# A nanobody interface on an HxlR family regulator

The nanobody covers a largely helical surface of an HxlR family transcriptional regulator from Mucilaginibacter, where a small hydrophobic patch lies among polar and charged residues.

Target sequence: MGMINVNGKVQEATCLQERAAMLDTFEALAGKWKLPILRYLSNRPDEQNTFKKIQRELGAISAKVLTQELKDLETNKLITRTVLPTKPVMVAYRVTQHGLTVIPLTDQIVQWGLNHRTELR

Starting nanobody: QVQLVESGGSLVQPGGSLRLSCAASGRTSSILEVGWFRQAPGKEREFVAAIYWAVPITNYADSAKGRFTLSRDNTKNTVYLQMNSLKPDDTAVYYCAARRRASGNIRGQEGLYWGQGTQVTVSS

Backbone model:
């Protein structure tokens, strides 16, 4: 049962509130690539993660899809886009503190996927 | 990169309490998760508890549940392990470890950055 803060009081969420929260989650995180991008960036905190680098290292993602996924992640405040003071100018992407709160969820999703793969042998 | 220093280990009597600290320095903003582990003489190092850095989600080994509490002080980049109702079986070197990468595994002890350890001895 999920917990919700109403006027400073923590209480159990209703079924409708839980469904709405799940739909909000999917709005922010759904799609094939958003969670893999967050894990990619979280795995490389000390690197300059440019668009081309991300696309190349993820592999099978098109530039069109990557552009939209990065835009959505930025809109939901899960990553930042920074213009670097370099010559030539570079743009780098980083996970925000809010984006890092998704990592526990991605850990569970990975474990479920590995177990599911085993079940489908 | 990241350095971890444990402190607070000492000799305590059965039933006593002890608070261990793990102070992180260096590039701490990239830490994803911190765990505590322990190794008794002649035994393998075992998981005790872990806490996520960005959100205080905790996980405890069965041997720690109800007796140990893990917390984080965001202003000091420090994780605390409060140990209550200590038993002789809790005697061990306690290590903290940090997971800095999504590919790391706290419970599997993979891809972690380790402290040097602090000795806890529970004996009358």
């Amino acid at each position: 049962m999920g917990m919700i803060n109403v006027n400073g009081k923590v209480q159990e969420a209703t079924c409708l509130q839980e469904r709405a929260a799940m739909l909000d989650t999917f709005e922010a995180l759904a799609g094939k690539w958003k969670l893999p991008i967050l894990r990619y960036l979280s795995n490389r905190p000390d690197e300059q993660n440019t668009f081309k680098k991300i696309q190349r290292e993820l592999g099978a993602i098109s530039a069109k899809v990557l552009t939209q996924e990065l835009k959505d992640l930025e809109t939901n405040k899960l990553i930042t886009r920074t213009v670097l003071p370099t010559k030539p100018v570079m743009v780098a992407y980083r996970v925000t503190q809010h984006g890092l709160t998704v990592i526990p969820l991605t850990d569970q999703i990975v474990q479920w996927g590995l177990n599911h793969r085993t079940e489908l042998r | 990169q990241v350095q971890l220093v444990e402190s607070g280990g000492s000799l305590v009597q059965p039933g006593g309490s002890l608070r261990l600290s793990c102070a992180a320095s260096g590039r701490t903003s990239s830490i994803l998760e911190v765990g505590w582990f322990r190794q008794a003489p002649g035994k393998e190092r075992e998981f005790v508890a872990a806490i996520y850095w960005a959100v205080p989600i905790t996980n405890y080994a069965d041997s720690a549940k109800g007796r140990f509490t893990l917390s984080r002080d965001n202003t000091k980049n420090t994780v605390y392990l409060q140990m209550n109702s200590l038993k002789p079986d809790d005697t061990a070197v306690y290590y903290c470890a940090a997971r800095r990468r999504a590919s790391g595994n706290i419970r599997g002890q993979e891809g972690l950055y380790w402290g040097q350890g602090t000795q806890v001895t529970v004996s009358s």

Initially, the binder's CDR1 reaches target P45, D46, L100 and I103, CDR2 lies over L100, T101, P104 and D107, and CDR3 meets R39, N43, D46 and D107. Numbering is sequential along each chain and follows no antibody scheme. Mutations are always in the binder, and each variant is compared with the template, the best design so far. All structures and binding changes are computational predictions, not observations.

## CDR1 and the target loop

With R27K/S30H, the binder ends up binding better in the model, and this variant becomes the template. Binder K27 keeps the salt bridge to target D46. H30 retains the serine's contact with target P45 and also packs against S42 and hydrogen-bonds to its backbone. This longer reach may explain the gain, although neither mutation is tested alone.

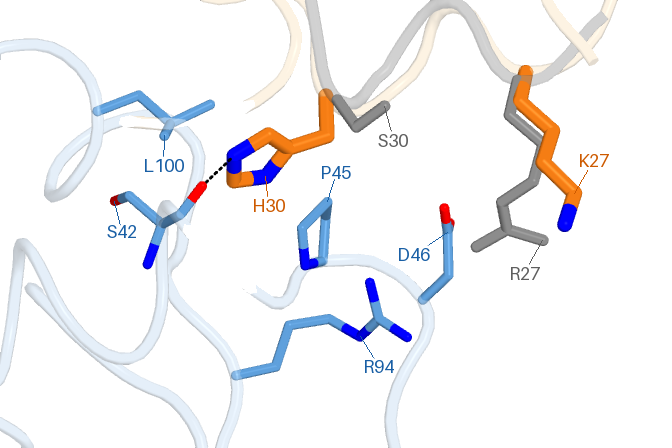
S30H and R27K near target S42, P45 and D46, with old side chains gray, new ones orange and target residues blue. Dashes in these pictures mark polar contacts in a single prediction; the text counts only contacts that most of the models share.

## CDR2, CDR3 and the helical surface

For the H30I/Y52H/R101S/A102D variant, predicted affinity falls far below the template's. No reliable binding pose emerges, so the cause is uncertain. Isoleucine cannot make the side-chain hydrogen bond of binder H30 to target S42, and shorter residues at 52 and 101 may not reach target D107 and N43.

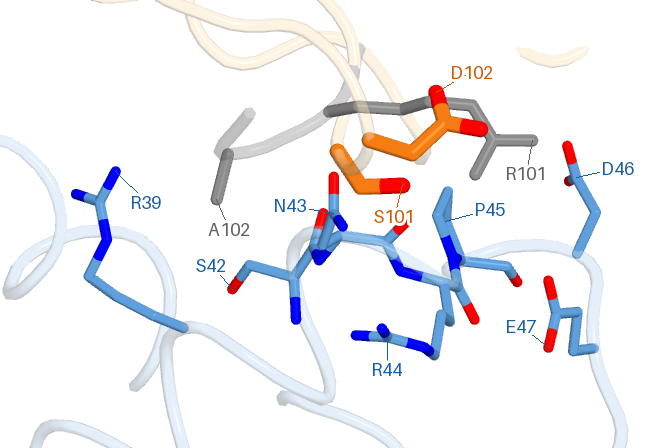
R101S and A102D, laid onto the template's pose, near target R39, S42 and N43.

K27N/H30I/Y52M/A54Y leaves computed affinity greatly diminished. The model cannot place this binder with confidence. The mutations replace side chains that bond to target D46, S42 and D107, and introduce a bulky ring where alanine meets target L100 and T101. Any of these could contribute.

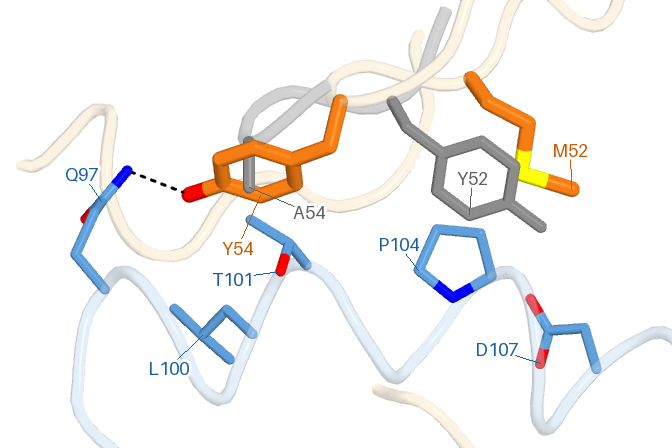
A54Y and Y52M near target L100, T101, P104 and D107.

For K27H/A54R/R99V/A102E, the model expects binding to fall sharply. The pose is unresolved, but valine cannot reproduce the salt bridge from binder R99 to target D107, and mostly neutral histidine is a weaker partner for target D46. Long, charged residues may also fit poorly at the former alanine sites.

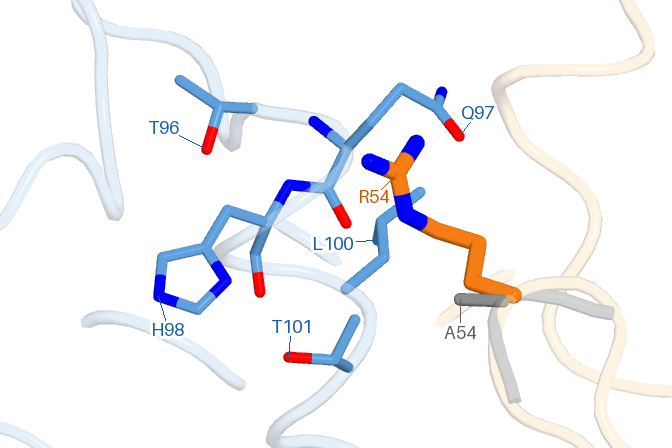
A54R, laid onto the template's pose, near target Q97, L100 and T101.

As for R100E/R101N/A102K, the binder is predicted to end up binding far worse. It has no dependable pose. Repulsion is a plausible cause: glutamate replaces an arginine paired with target D46, while lysine arrives beside target R39.

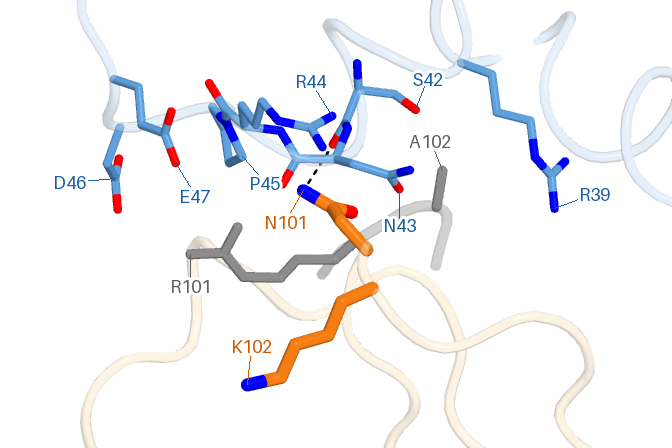
R101N and A102K near target R39, S42 and N43.

For the K27N/Y52F variant, modelled affinity drops steeply. The complex is uncertain, but the chemical changes are simple: K27N removes a charge paired with target D46, and Y52F removes the hydroxyl that bonds to target D107. Their effects cannot be separated here.

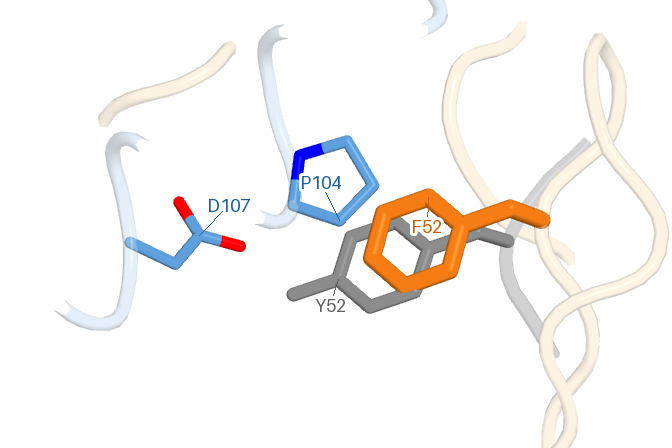
Y52F beside target P104 and D107.

With A102P/S103K, predicted affinity is much diminished. Binder P102 adds packing against target R39 and I103 but loses the backbone hydrogen bond to S42. K103 keeps only the backbone bond to target N43, and binder H30 stops packing against S42. These losses may matter in this template, but they do not show that either residue is unsuitable in itself.

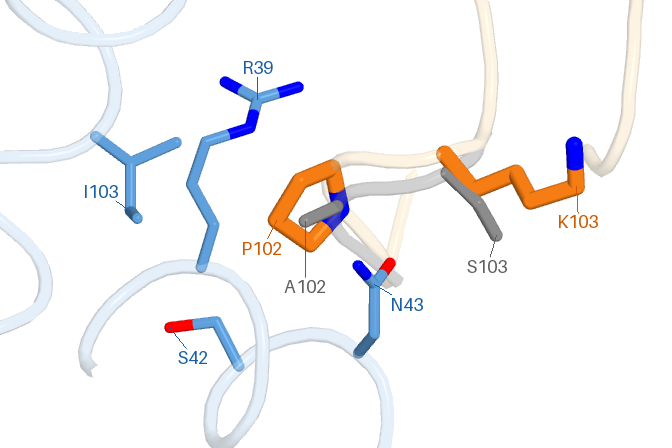
A102P and S103K near target R39, S42, N43 and I103.

## CDR1 and the borders of the hydrophobic patch

For K27R/S29I/L32K/S103L, the model expects a large fall in binding. It finds no convincing pose. L32K puts a charge where leucine touches target I103, which is probably costly, and S103L removes a hydroxyl that bonds to target N43.

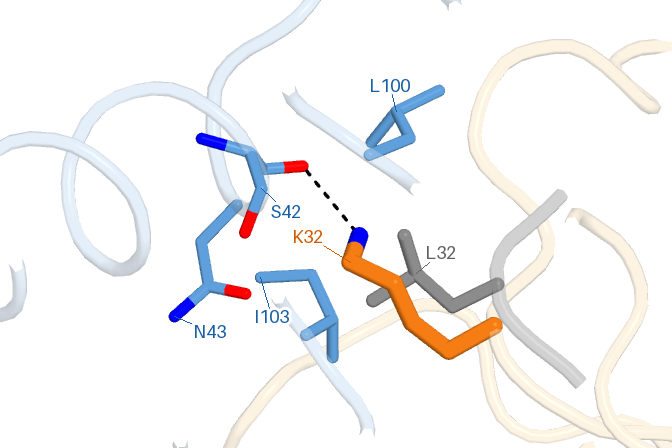
L32K near target L100 and I103.

With S29G/H30F/Y52T, the binder ends up far weaker in the prediction. Its placement is unclear. Phenylalanine cannot copy the histidine's hydrogen bond to target S42, threonine is probably too short to reach target D107, and glycine may loosen the backbone that bonds to target Q97.

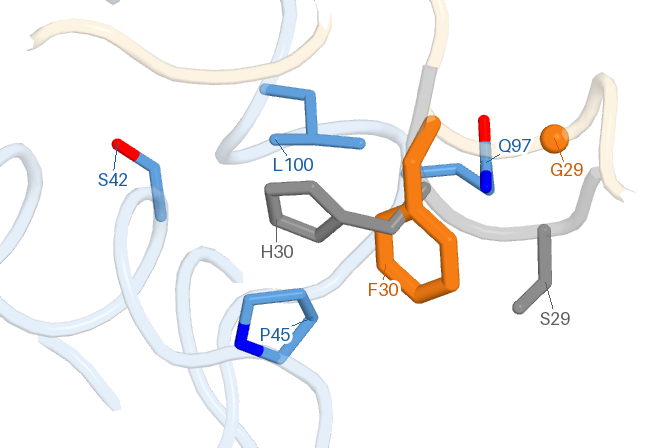
H30F and S29G near target S42, P45, Q97 and L100.

## CDR3 and the surroundings of target N43

For the S29D/R101Q/A102P variant, predicted affinity rises, and all three mutations enter the template. Binder D29 keeps the backbone bond to target Q97 and adds a salt bridge to R94. Q101 preserves the arginine's contacts with target N43, so these need no positive charge. P102 packs against target R39, S42 and N43 without the alanine's backbone bonds, and binder K27 gains packing on D46. The new charge pair and a stiffer CDR3 may both help.

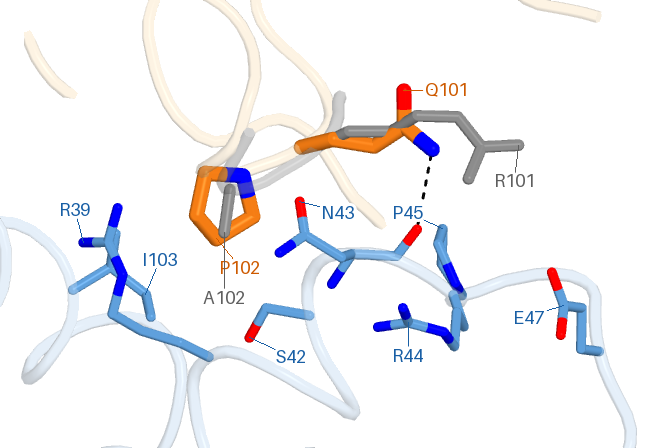
A102P and R101Q near target R39, S42 and N43.

Y52F/V55A/P102S/S103R leaves computed affinity diminished against this new template. Binder F52 still rests on target P104 but loses the bond to D107, and R103 loses the side-chain bond to target N43. A55 still touches target T101, while packing of binder K27 on D46 and H30 on L100 disappears. S102 gains hydrogen bonds to target R39, S42 and N43, which apparently do not compensate.

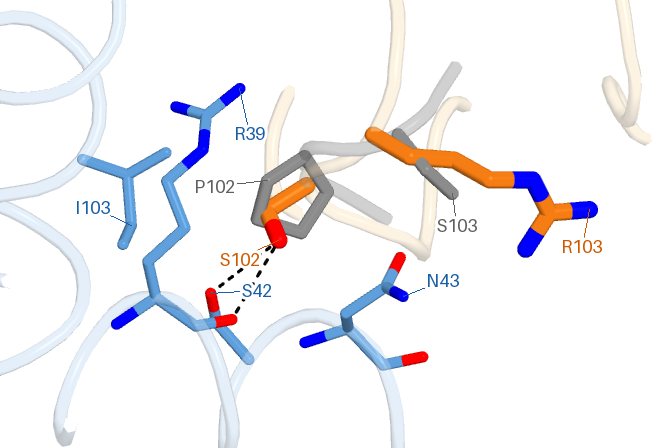
P102S and S103R near target R39, S42, N43 and I103.

## The hydrophobic patch and its neighbors

For K27R/L32I/A54L/S103K, the model expects binding to rise, and the variant becomes the template. Binder L54 reaches target Q97 as well as L100 and T101, I32 stays on I103, and R27 keeps the D46 salt bridge, though near the like-charged target R94. K103 trades a side-chain bond to target N43 for packing. Elsewhere, binder V55 gains contact with target P104 and binder P102 with I103, while R100 loses its salt bridge.

Broader nonpolar contact plausibly outweighs the losses. The template now holds both P102 and K103, the pair that fares badly earlier, so their effect appears to depend on the surrounding sequence.

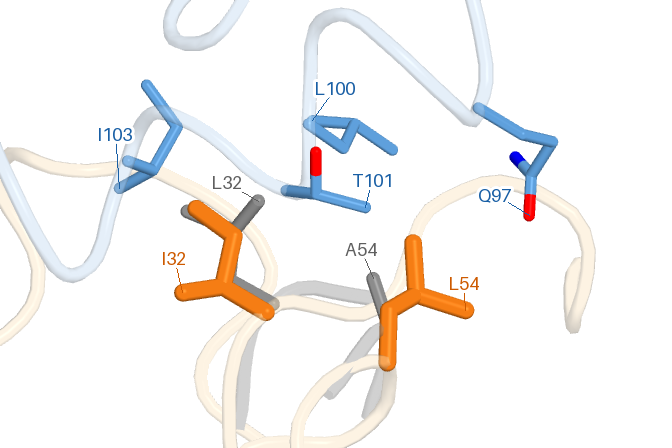
A54L and L32I near target Q97, L100, T101 and I103.

As for Y52H/R99Y/Q101F/K103R, the modelled binder ends up binding far worse. No trustworthy pose results. Both side chains that bond to target D107 are replaced, and phenylalanine cannot supply the glutamine's hydrogen bond to the target N43 backbone. Either change could be responsible.

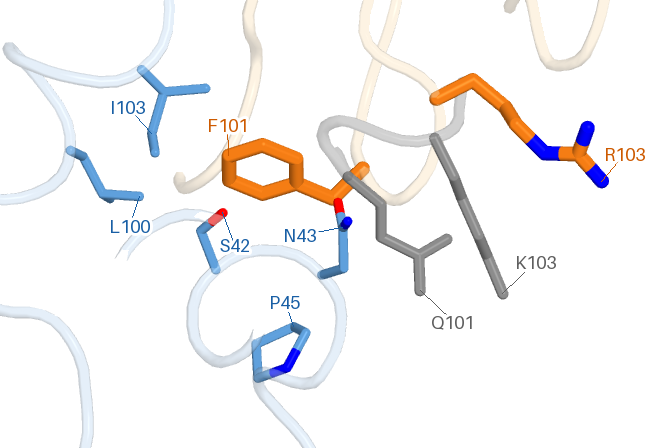
Q101F and K103R near target S42, N43 and P45.

For the H30S/I32F variant, expected affinity falls sharply. The binding geometry is undetermined. Serine probably gives up much of the histidine's reach across target S42, P45 and L100, and phenylalanine may crowd target I103.

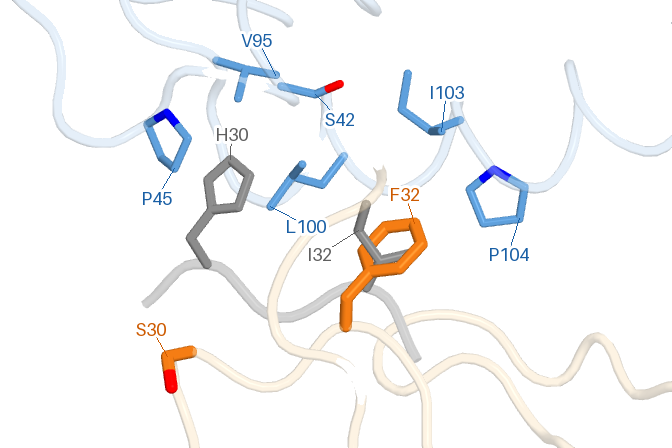
I32F and H30S near target S42, P45, L100 and I103.

With Y52V/Q101N, predicted affinity is greatly reduced. Binder V52 touches target T101 and P104 but makes no bond to D107, and the shorter N101 only grazes target S42 and N43. Although binder I32 gains contact with P104, L54 leaves target L100 and T101, and D29 loses its bond to Q97, suggesting a wider shift of the interface.

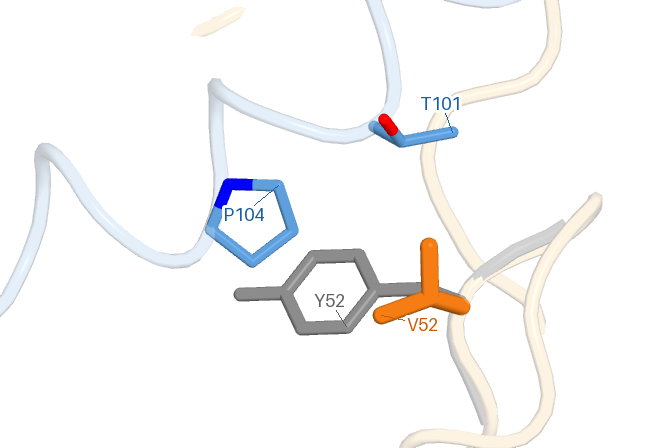
Y52V near target T101 and P104, with the template laid onto the variant's pose.

For Y52S/V55S/P102S, the model expects binding to drop steeply. Binder S52 has no stable contact with the target, S55 keeps target T101 but loses P104, and L54 again leaves L100 and T101. New hydrogen bonds from binder S102 and extra packing by I32 seem unable to offset the weakened CDR2 contacts.

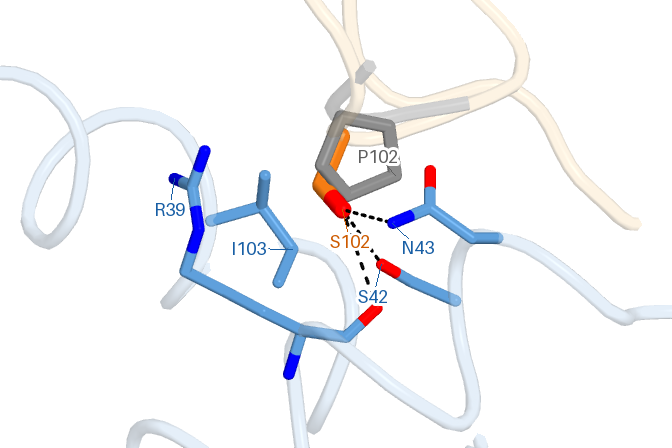
P102S near target R39, S42, N43 and I103.

With I32T/V55S, the binder ends up with far weaker predicted binding. The model settles on no clear pose. Both mutations put smaller, polar residues where aliphatic ones cover target I103, T101 and P104, so lost hydrophobic packing is a likely cause.

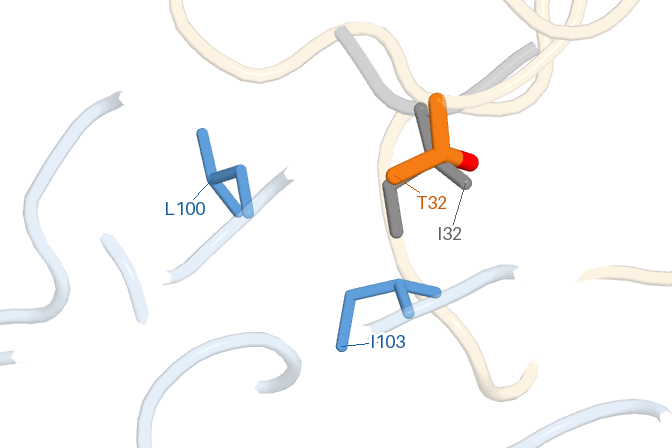
I32T beside target L100 and I103.

## The whole interface

The best design carries S29D/S30H/L32I/A54L/R101Q/A102P/S103K, with position 27 restored to arginine, and is predicted to bind far better than the starting nanobody. Its interface is modelled with confidence. In it, binder D29 keeps the backbone bond to target Q97, but the salt bridge to R94 is absent.

Final nanobody: QVQLVESGGSLVQPGGSLRLSCAASGRTDHIIEVGWFRQAPGKEREFVAAIYWLVPITNYADSAKGRFTLSRDNTKNTVYLQMNSLKPDDTAVYYCAARRQPKGNIRGQEGLYWGQGTQVTVSS

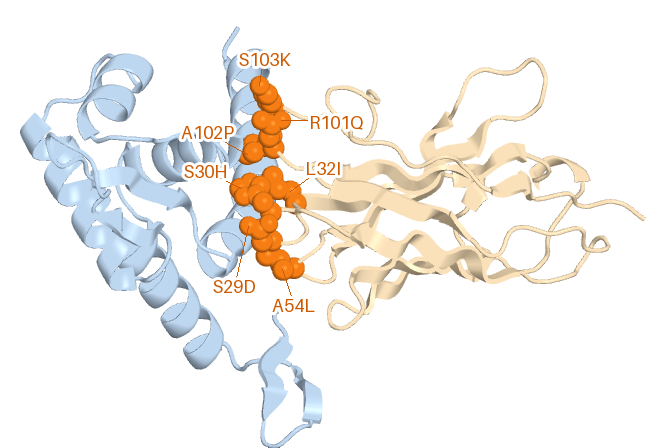
The final complex, with the target pale blue, the binder pale orange and side chains that differ from the start as orange spheres.

The predictions favor aliphatic residues at binder positions 32, 54 and 55, covering target L100, T101, I103 and P104. Around this patch they favor histidine at 30 against target S42 and P45, arginine or lysine at 27 opposite D46, and Y52 and R99 as partners for D107. Every variant that replaces Y52 fares worse, although each also carries other mutations.

In CDR3, the predictions favor a hydrogen-bonding side chain at 101 long enough to reach the target N43 backbone, such as glutamine or arginine. Proline at 102 and lysine at 103 suit the surface around target R39 and N43 only in some sequence contexts.

The predictions disfavor polar or charged replacements over the hydrophobic patch, loss of the bonds to target D107, and added like charges beside R39 or D46. Because all mutations come in groups, these preferences are better supported as combinations than as rules for single residues.